Side-chain replacements in an antibody Fv modelled against a bacterial acylphosphatase

A histidine, exposed on a strand between an aspartate and a valine, was the most distinctive residue of the site on this bacterial acylphosphatase. The strand continued toward a lysine-rich end and lay beside a helix bearing both acidic and basic side chains.

Target sequence: MEDNTKIKVIISGRVQGVFYRAHTKDEADRLDIKGYVKNLPNGCVEAVFQGQAKAVSQMTDWCRKGPGAARVDHVLAEKIKKLSEYKDFEIRY

Starting antibody Fv: VH: EVQLVQSGAEVKKPGESLRISCKGSGYSFTDQIIEWVRQMPGKGLEWMGDINLYNSYATYSPSFQGHVTISADKSISTAYLQWSSLKASDTAMYYCARPGPLDSNAFEYWGQGTLVTVSS VL: DIVMTQTPLSLPVTPGEPASISCKSSQSLPLNEDVEDNLTWYLQKPGQSPQLLIYWDEDRASGVPDRFSGSGSGTDFTLKISRVEAEDVGVYYCQNTASLPYTFGQGTKLEIK

Computed backbone of the complex, before any changes:
Amino acid sequence: MEDNTKIKVIISGRVQGVFYRAHTKDEADRLDIKGYVKNLPNGCVEAVFQGQAKAVSQMTDWCRKGPGAARVDHVLAEKIKKLSEYKDFEIRY
Amino acid sequence: EVQLVQSGAEVKKPGESLRISCKGSGYSFTDQIIEWVRQMPGKGLEWMGDINLYNSYATYSPSFQGHVTISADKSISTAYLQWSSLKASDTAMYYCARPGPLDSNAFEYWGQGTLVTVSS
Amino acid sequence: DIVMTQTPLSLPVTPGEPASISCKSSQSLPLNEDVEDNLTWYLQKPGQSPQLLIYWDEDRASGVPDRFSGSGSGTDFTLKISRVEAEDVGVYYCQNTASLPYTFGQGTKLEIK
Repeated sequence: MEDNTKIKVIISGRVQGVFYRAHTKDEADRLDIKGYVKNLPNGCVEAVFQGQAKAVSQMTDWCRKGPGAARVDHVLAEKIKKLSEYKDFEIRY
Repeated sequence: EVQLVQSGAEVKKPGESLRISCKGSGYSFTDQIIEWVRQMPGKGLEWMGDINLYNSYATYSPSFQGHVTISADKSISTAYLQWSSLKASDTAMYYCARPGPLDSNAFEYWGQGTLVTVSS
Repeated sequence: DIVMTQTPLSLPVTPGEPASISCKSSQSLPLNEDVEDNLTWYLQKPGQSPQLLIYWDEDRASGVPDRFSGSGSGTDFTLKISRVEAEDVGVYYCQNTASLPYTFGQGTKLEIK
């Protein structure tokens, strides 16, 4: 609770149509991270990770690798000031 | 501990090619991005670009695109900065750096620098 | 590209006195009010590689003394040193770390007078 953080990432590259969101959910669930992942119209993937700072840092590092079918060109991180009420990590369409 | 070790200083003539290196160690999943920064003599820092070591994809600052090549050998956690034909204006200190803290874009770890001197 | 403009470019200080360095970006660094500013500060001591001081505008890097603080929002950012010490001599740089390209300010040389 005290060290919870909320990070939004924009992931660019060949990251849509490669099961990126499904793998992101699997990893977020393993790390007990709440939030969401979705595809953007410009071809990027957007995700929000809320959880303990160390876990969120591990999650954003995973995003730089991605699933084996992806080519991750860049991960841009933004720290969000206000925490949200997330029940789980969800894929948004 | 995280370390970035750069290749040694270089003295070159205009028109020569050069590749300098930056090898990361002391981490496993956090060594995937290497940044390159130029510092001309007596001048400030300039971001040149970076490379994702997982897939060797390089991103360039517009000021440097087409002027240098950033590449990598992910099997040895090493990034490279390369010129095909050096100019005197390429004389500078070149740093590699790694982003961190991991949830930011800030450059937490820096190499020792590689001084490149290009003179006739 | 976002241009980062630092003032002053040279900052002579007396030991024990406060110091303040301004950094202005040509565009707002956050996309909206709910996002922390991703503005980064470095110190390059004479003859050394740069070292990270502040990230996310106000978070101190590991090992950085609490006399260093960052503040600001939007386009206007400030690094403050509450009591300058001799070891603080060097060139301070701000950097846009909110979006590509990650441009630096010109630097502010802090000197003991």

All structures and binding changes were computed predictions, with no laboratory measurement. Numbering was sequential along each chain and followed no antibody scheme. Each candidate was compared with the baseline, the best design so far, and its replacements were carried forward only if it became the new baseline.

Initially, heavy-chain CDR-H1 and CDR-H2 faced target R64, K65, V72 and D73. Light-chain CDR-L3 met target H74 and L76, while CDR-L1 formed backbone hydrogen bonds with target K79 and K81.

The heavy-chain Y57H + L102E candidate seemed, in the model, to bind much less strongly than the baseline. In the heavy chain, Y57 had rested against target D73 and L102 had grazed target S57. No reliable pose emerged, so contacts could not explain the decline.

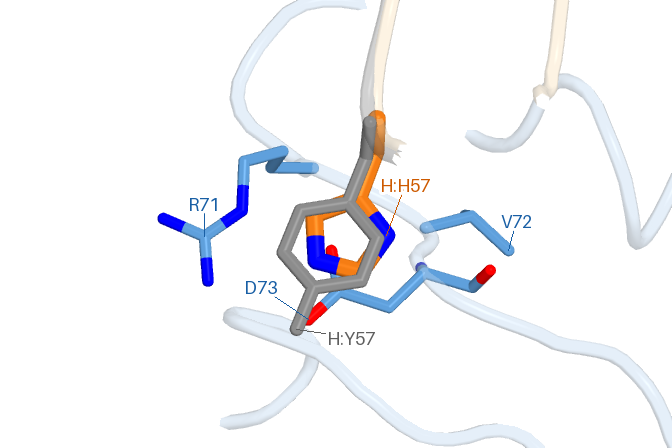
Heavy-chain Y57H, laid onto the earlier pose near target R71, V72 and D73, with the old side chain gray, the new one orange and target residues blue. Throughout, dashed lines are the polar contacts of just the one model drawn; the text goes by what most predictions agree on, which may be fewer bonds.

Given heavy-chain I33N + Y57H and light-chain E36V, the Fv was expected to bind much better, and this became the baseline. Heavy-chain H57 added a hydrogen bond to target D73, a natural partner for an imidazole. Heavy-chain N33 in CDR-H1 largely gave up isoleucine's packing on target R64, and light-chain V36 kept the backbone bond to target K79. Target H74 exchanged its hydrogen bond to light-chain Y102 for one to heavy-chain D50 and gained contact with heavy-chain T59. Credit could not be divided, but the result suggested that L102E had been the earlier liability.

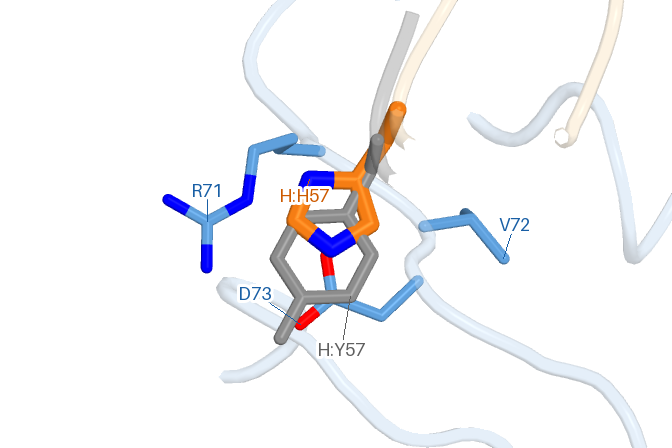
Heavy-chain Y57H beside target R71, V72 and D73.

Predicted binding with heavy-chain D31E + T59F + N105F worsened greatly. In that chain, E31 gained a backbone bond to target R64 but remained near the like-charged target D61, F59 still contacted target H74, and F105 in CDR-H3 packed more fully against target V75, L76 and A77. These contacts did not account for the loss.

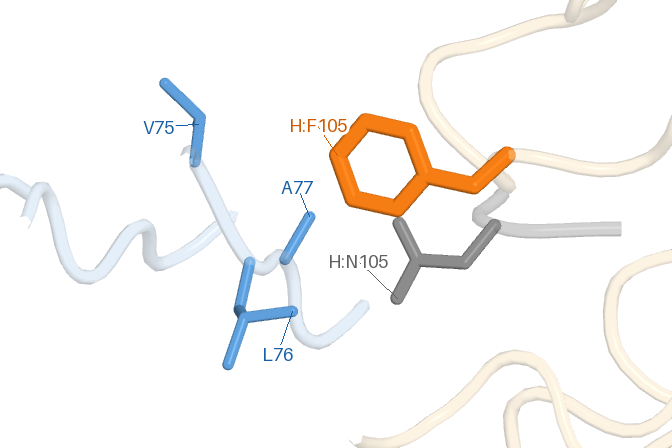
Heavy-chain N105F beside target V75, L76 and A77.

When heavy-chain D50S and light-chain V36Y + L100N were assessed together, computed binding was much weaker. Light-chain Y36 additionally reached target I80, but heavy-chain S50 and light-chain N100 both left target H74, and heavy-chain H57 lost target D73. Removing a carboxylate partner and a nonpolar neighbour from the target histidine probably outweighed the new packing.

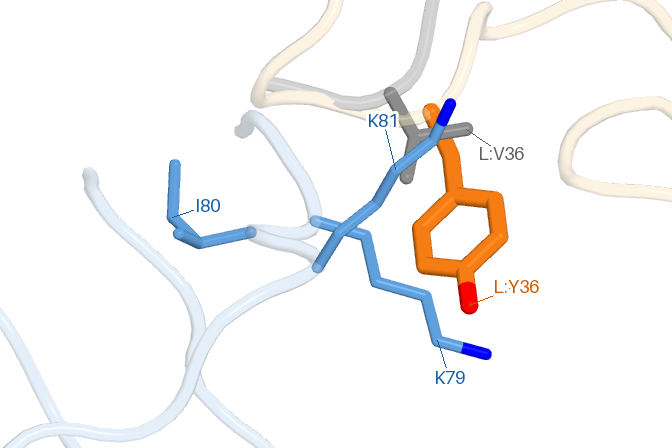
Light-chain V36Y beside target K79, I80 and K81.

The candidate with heavy-chain N33A + Y54K and light-chain L31M was predicted to lower affinity. Heavy-chain K54 formed a salt bridge with target D61 and lay against target R64 and K65, where its positive charge may have been less suitable than an aromatic ring. Heavy-chain A33 lost the asparagine's marginal contacts, light-chain position 31 stayed off the target, and light-chain E33 lost its backbone bond to target K81.

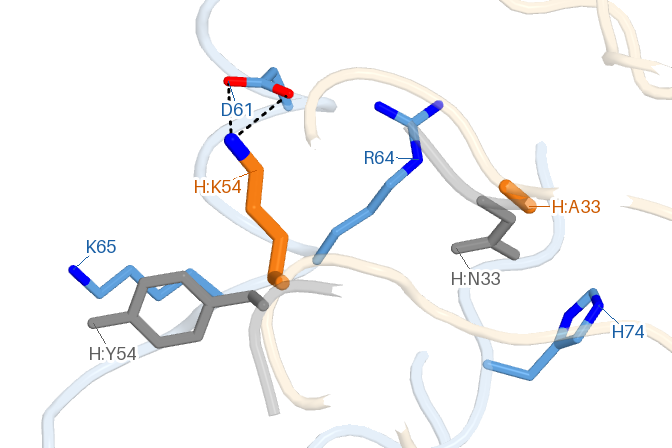
Heavy-chain Y54K + N33A near target D61, R64, K65 and H74.

The heavy-chain T59F + L102Y + N105D candidate appeared to bind far less strongly in the prediction. In CDR-H3, heavy-chain Y102 settled against target S57 and D105 bonded to the backbone of target A77. However, heavy-chain F59 lost target H74, and the bond from light-chain E33 to target K81 disappeared. T59F had now featured in two declines, though never alone.

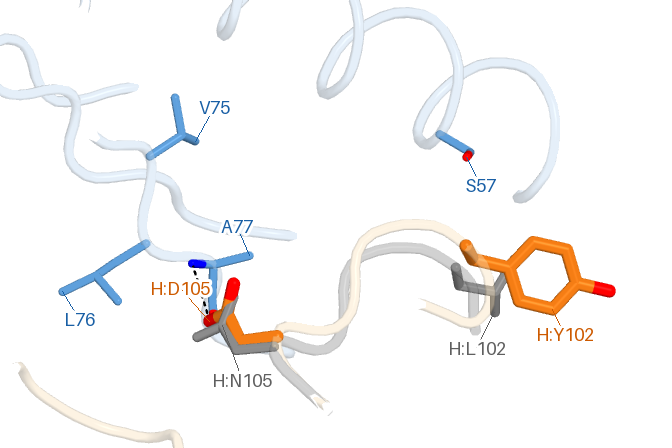
Heavy-chain N105D + L102Y near target S57, V75, L76 and A77.

With heavy-chain D103R and light-chain L100Y, the Fv was expected to bind much worse. The heavy-chain aspartate had hydrogen-bonded to target T60, and the light-chain leucine had packed against target H74. Both replacements added bulk and one reversed a charge, but without a dependable pose, crowding remained a conjecture.

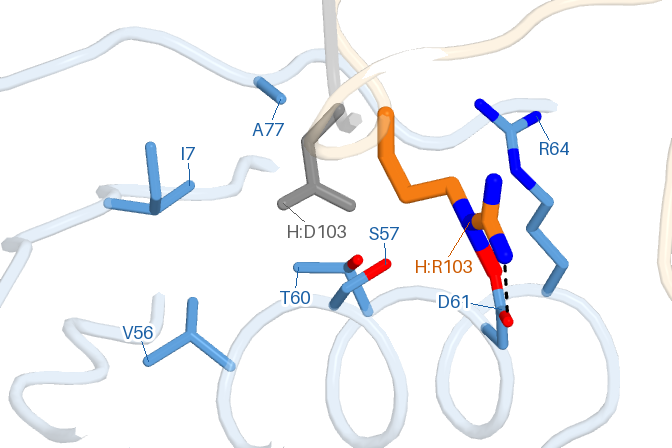
Heavy-chain D103R near target S57, T60, D61 and R64.

Modelled binding with heavy-chain L102I + S104I and light-chain V35L improved, making this the baseline. Heavy-chain I104 packed against target V75 and A77, where serine had made no stable contact, while I102 only brushed target A53. Light-chain L35 extended beyond target E78 to K8 and I80. Hydrogen bonds also appeared from heavy-chain Q32, P101 and N105 to target R64, S57 and V75, respectively. Better coverage of nonpolar strand surface was a plausible explanation.

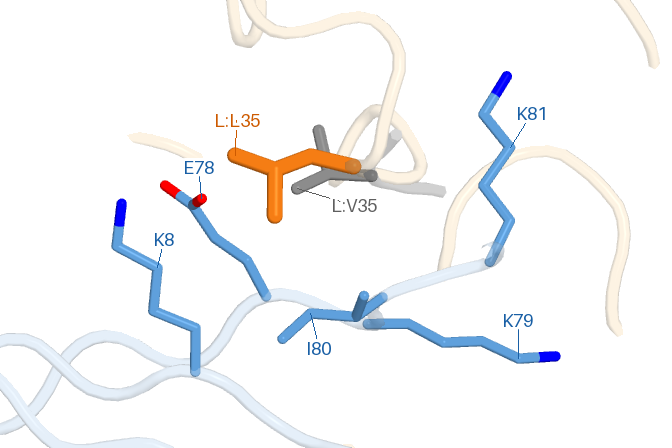
Light-chain V35L near target K8, E78 and I80.

Assessment of heavy-chain N55M with light-chain L100Y gave much weaker predicted binding. Methionine could not supply the side-chain hydrogen bond that heavy-chain N55 had made to the backbone of target V72, and tyrosine again displaced the leucine beside target H74. The pose was too uncertain to separate these effects.

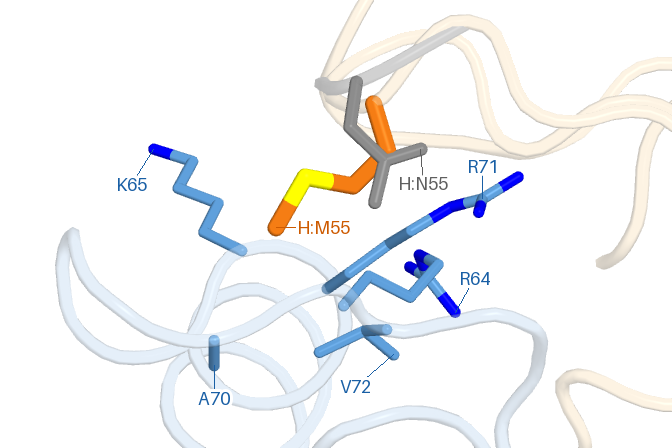
Heavy-chain N55M near target R64, R71 and V72.

The candidate with heavy-chain H57Y + I104F and light-chain V36D was classed as strongly affinity-lowering by the prediction. Heavy-chain Y57 touched target R71 and D73 but lacked histidine's hydrogen bond, while light-chain D36 preserved the valine's contacts. Heavy-chain F104 spread to target T60, R64 and L76, yet heavy-chain P101 and T59 lost their contacts with target S57 and H74. The larger ring may have shifted the neighbouring loops.

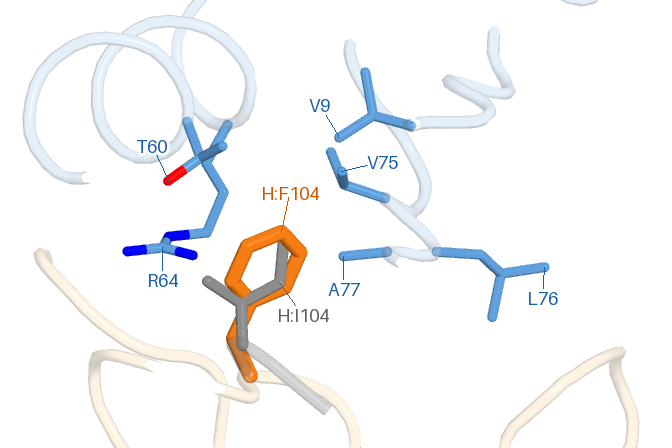
Heavy-chain I104F among target T60, R64, V75, L76 and A77.

The light-chain P30L + T97I + L100E candidate seemed to bind much less strongly when modelled. Light-chain P30 and T97 had only skimmed target E78 and L76, whereas L100 had rested firmly against target H74. Putting a charge in place of that nonpolar contact was a possible cause, but no credible pose was obtained.

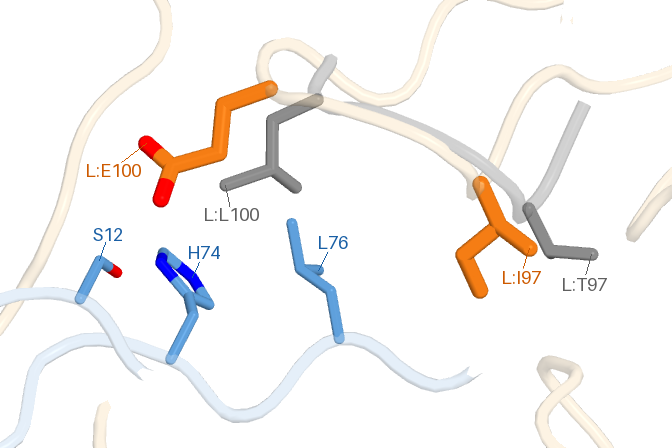
Light-chain L100E + T97I near target S12, H74 and L76.

Given heavy-chain I102F + I104V and light-chain A98D, the Fv was expected to bind worse. Heavy-chain F102 remained peripheral, V104 no longer reached target V75 and A77, and N105 lost its hold on target V75 and L76. Light-chain D98 placed a negative charge near target E78. Both lost packing and repulsion could have contributed.

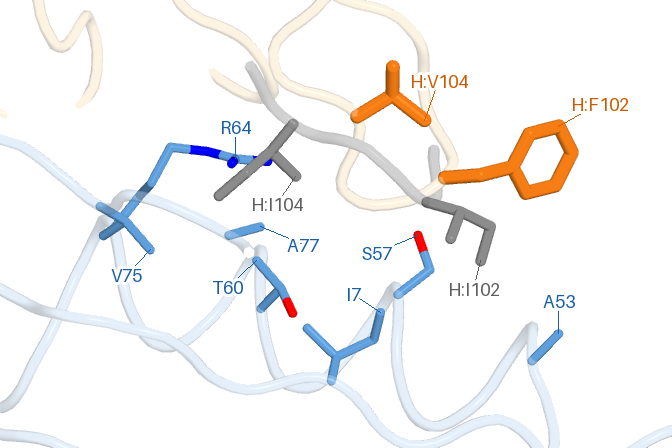
Heavy-chain I104V + I102F near target A53, S57, V75 and A77.

Computed binding with heavy-chain Y54W + H57E and light-chain W56K worsened sharply. The original residues had contacted target R64 and K65, D73, and I7, E78 and K79, respectively. No trustworthy pose resulted, although heavy-chain E57 beside target D73 and light-chain K56 beside target K79 would each have paired like charges.

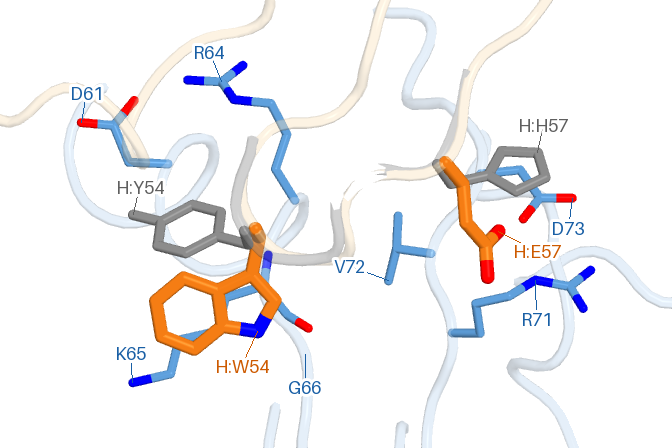
Heavy-chain Y54W + H57E, laid onto the earlier pose near target R64, K65 and D73.

On assessment of light-chain L35N + L100F, predicted binding was weaker than the baseline's. Light-chain N35 traded packing against target K8, E78 and I80 for a hydrogen bond to E78. Light-chain F100 still met target H74, but heavy-chain D50 lost its bond to that histidine. New salt bridges to target K65 and K81 apparently did not compensate.

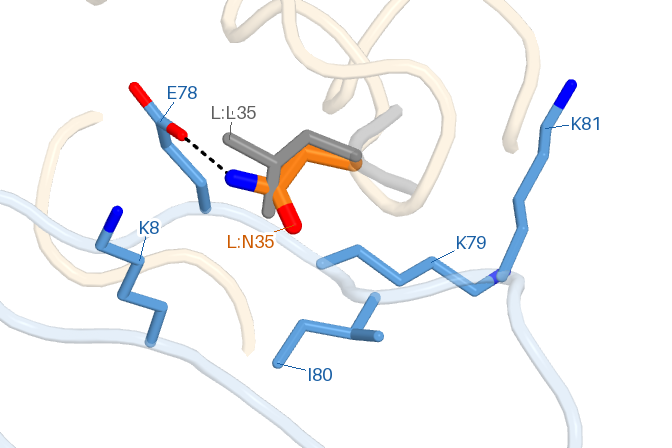
Light-chain L35N near target K8, E78 and I80.

The heavy-chain D50G + Y54D + I104F candidate was predicted to be strongly affinity-lowering. In that chain, G50 offered no side chain to target H74, and D54 kept contact with target K65 but not R64. Heavy-chain F104 again touched more of the target while heavy-chain T59 and P101 lost their contacts, consistent with an oversized ring.

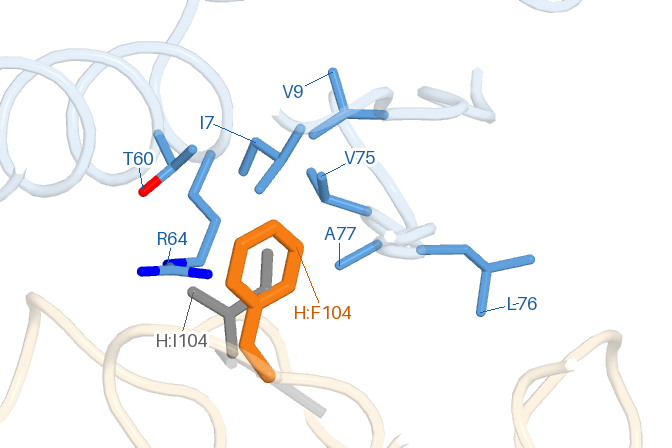
Heavy-chain I104F among target I7, T60, R64, V75 and A77.

The heavy-chain D31N + Q32H + D103A candidate appeared in the model to bind more strongly and became the baseline. Heavy-chain N31 kept the backbone bond to target R64 while removing a negative charge near target D61. Heavy-chain H32 gave up hydrogen bonds to those residues, and A103 lost a marginal contact with target A77. With no contacts gained, relief of repulsion was the likeliest explanation.

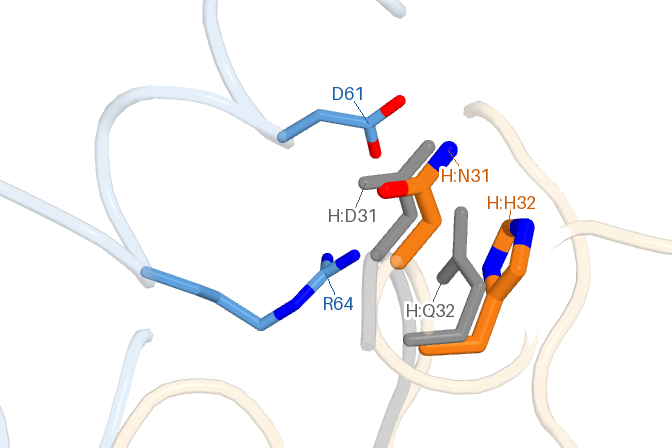
Heavy-chain D31N + Q32H beside target D61 and R64.

With heavy-chain Y54G and light-chain P30S + L35V, the Fv was expected to bind much worse. Heavy-chain G54 left target R64 and K65 without the ring that had covered them, light-chain V35 fell short of target I80, and light-chain position 30 stayed out of contact. Heavy-chain I104 shifted from target V75 toward T60 and R64. Lost packing in both chains probably drove the decline.

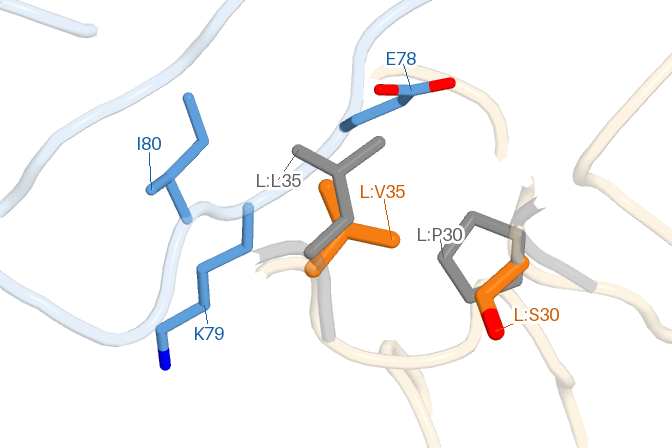
Light-chain L35V + P30S near target E78, K79 and I80.

Predicted binding with heavy-chain N31R and light-chain N32D improved, and both replacements were kept. Heavy-chain R31 formed a salt bridge with target D61 while retaining the backbone bond to R64, and heavy-chain Y54 gained a hydrogen bond to target D61. At light-chain position 32, previously out of contact, aspartate paired with target K8. Charge matching at both sites probably helped, although neither was tested alone.

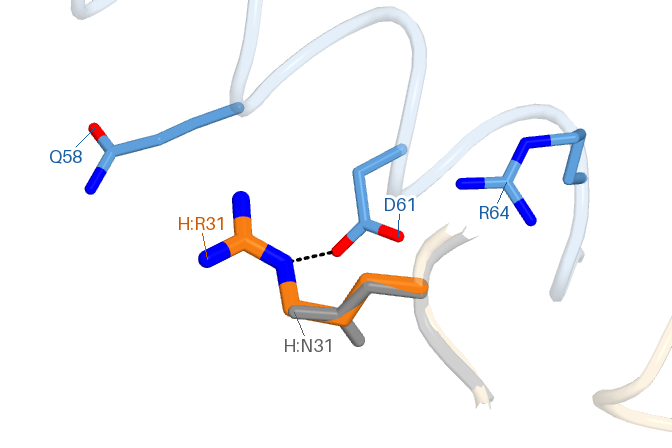
Heavy-chain N31R near target Q58, D61 and R64.

This candidate was the best overall, with a confidently modelled interface and much stronger predicted binding than the starting Fv. It carried heavy-chain D31R + Q32H + I33N + Y57H + L102I + D103A + S104I and light-chain N32D + V35L + E36V.

Final Fv: VH: EVQLVQSGAEVKKPGESLRISCKGSGYSFTRHNIEWVRQMPGKGLEWMGDINLYNSHATYSPSFQGHVTISADKSISTAYLQWSSLKASDTAMYYCARPGPIAINAFEYWGQGTLVTVSS VL: DIVMTQTPLSLPVTPGEPASISCKSSQSLPLDEDLVDNLTWYLQKPGQSPQLLIYWDEDRASGVPDRFSGSGSGTDFTLKISRVEAEDVGVYYCQNTASLPYTFGQGTKLEIK

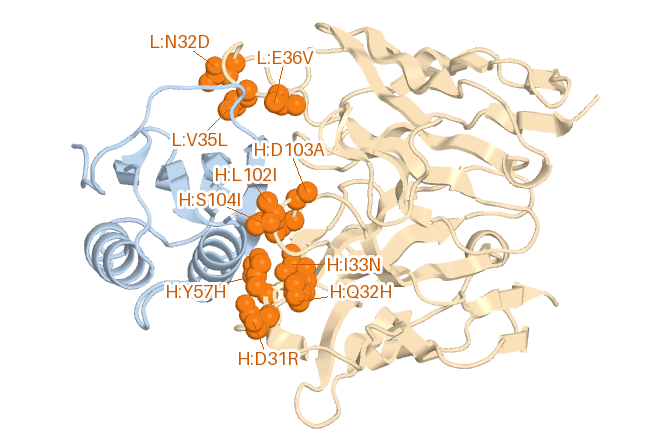
The final complex, with the target pale blue, the binder pale orange and side chains that differ from the start as orange spheres.

Because replacements always came in groups, preferences at single positions were inferences. Around target H74, the predictions favored the carboxylate of heavy-chain D50, the compact heavy-chain T59 and the aliphatic light-chain L100, with heavy-chain H57 bonding to the adjacent target D73. They favored medium-sized aliphatic side chains along the strand, namely heavy-chain I104 against target V75 and A77 and light-chain L35 against target I80. On the helix, they favored heavy-chain Y54 over target R64 and K65. Opposite charges suited the edges, with heavy-chain R31 facing target D61 and light-chain D32 facing target K8.

The favored interface also retained heavy-chain N52, N55 and N105 as partners for the target backbone, the CDR-L1 backbone bonds to target K79 and K81, and light-chain W56 and D59 at target K79. The predictions disfavored acidic side chains near target D61, D73 or E78, loss of the partners of target H74, and either valine or phenylalanine at heavy-chain position 104. Broader contact from a larger side chain was not in itself enough to improve predicted binding.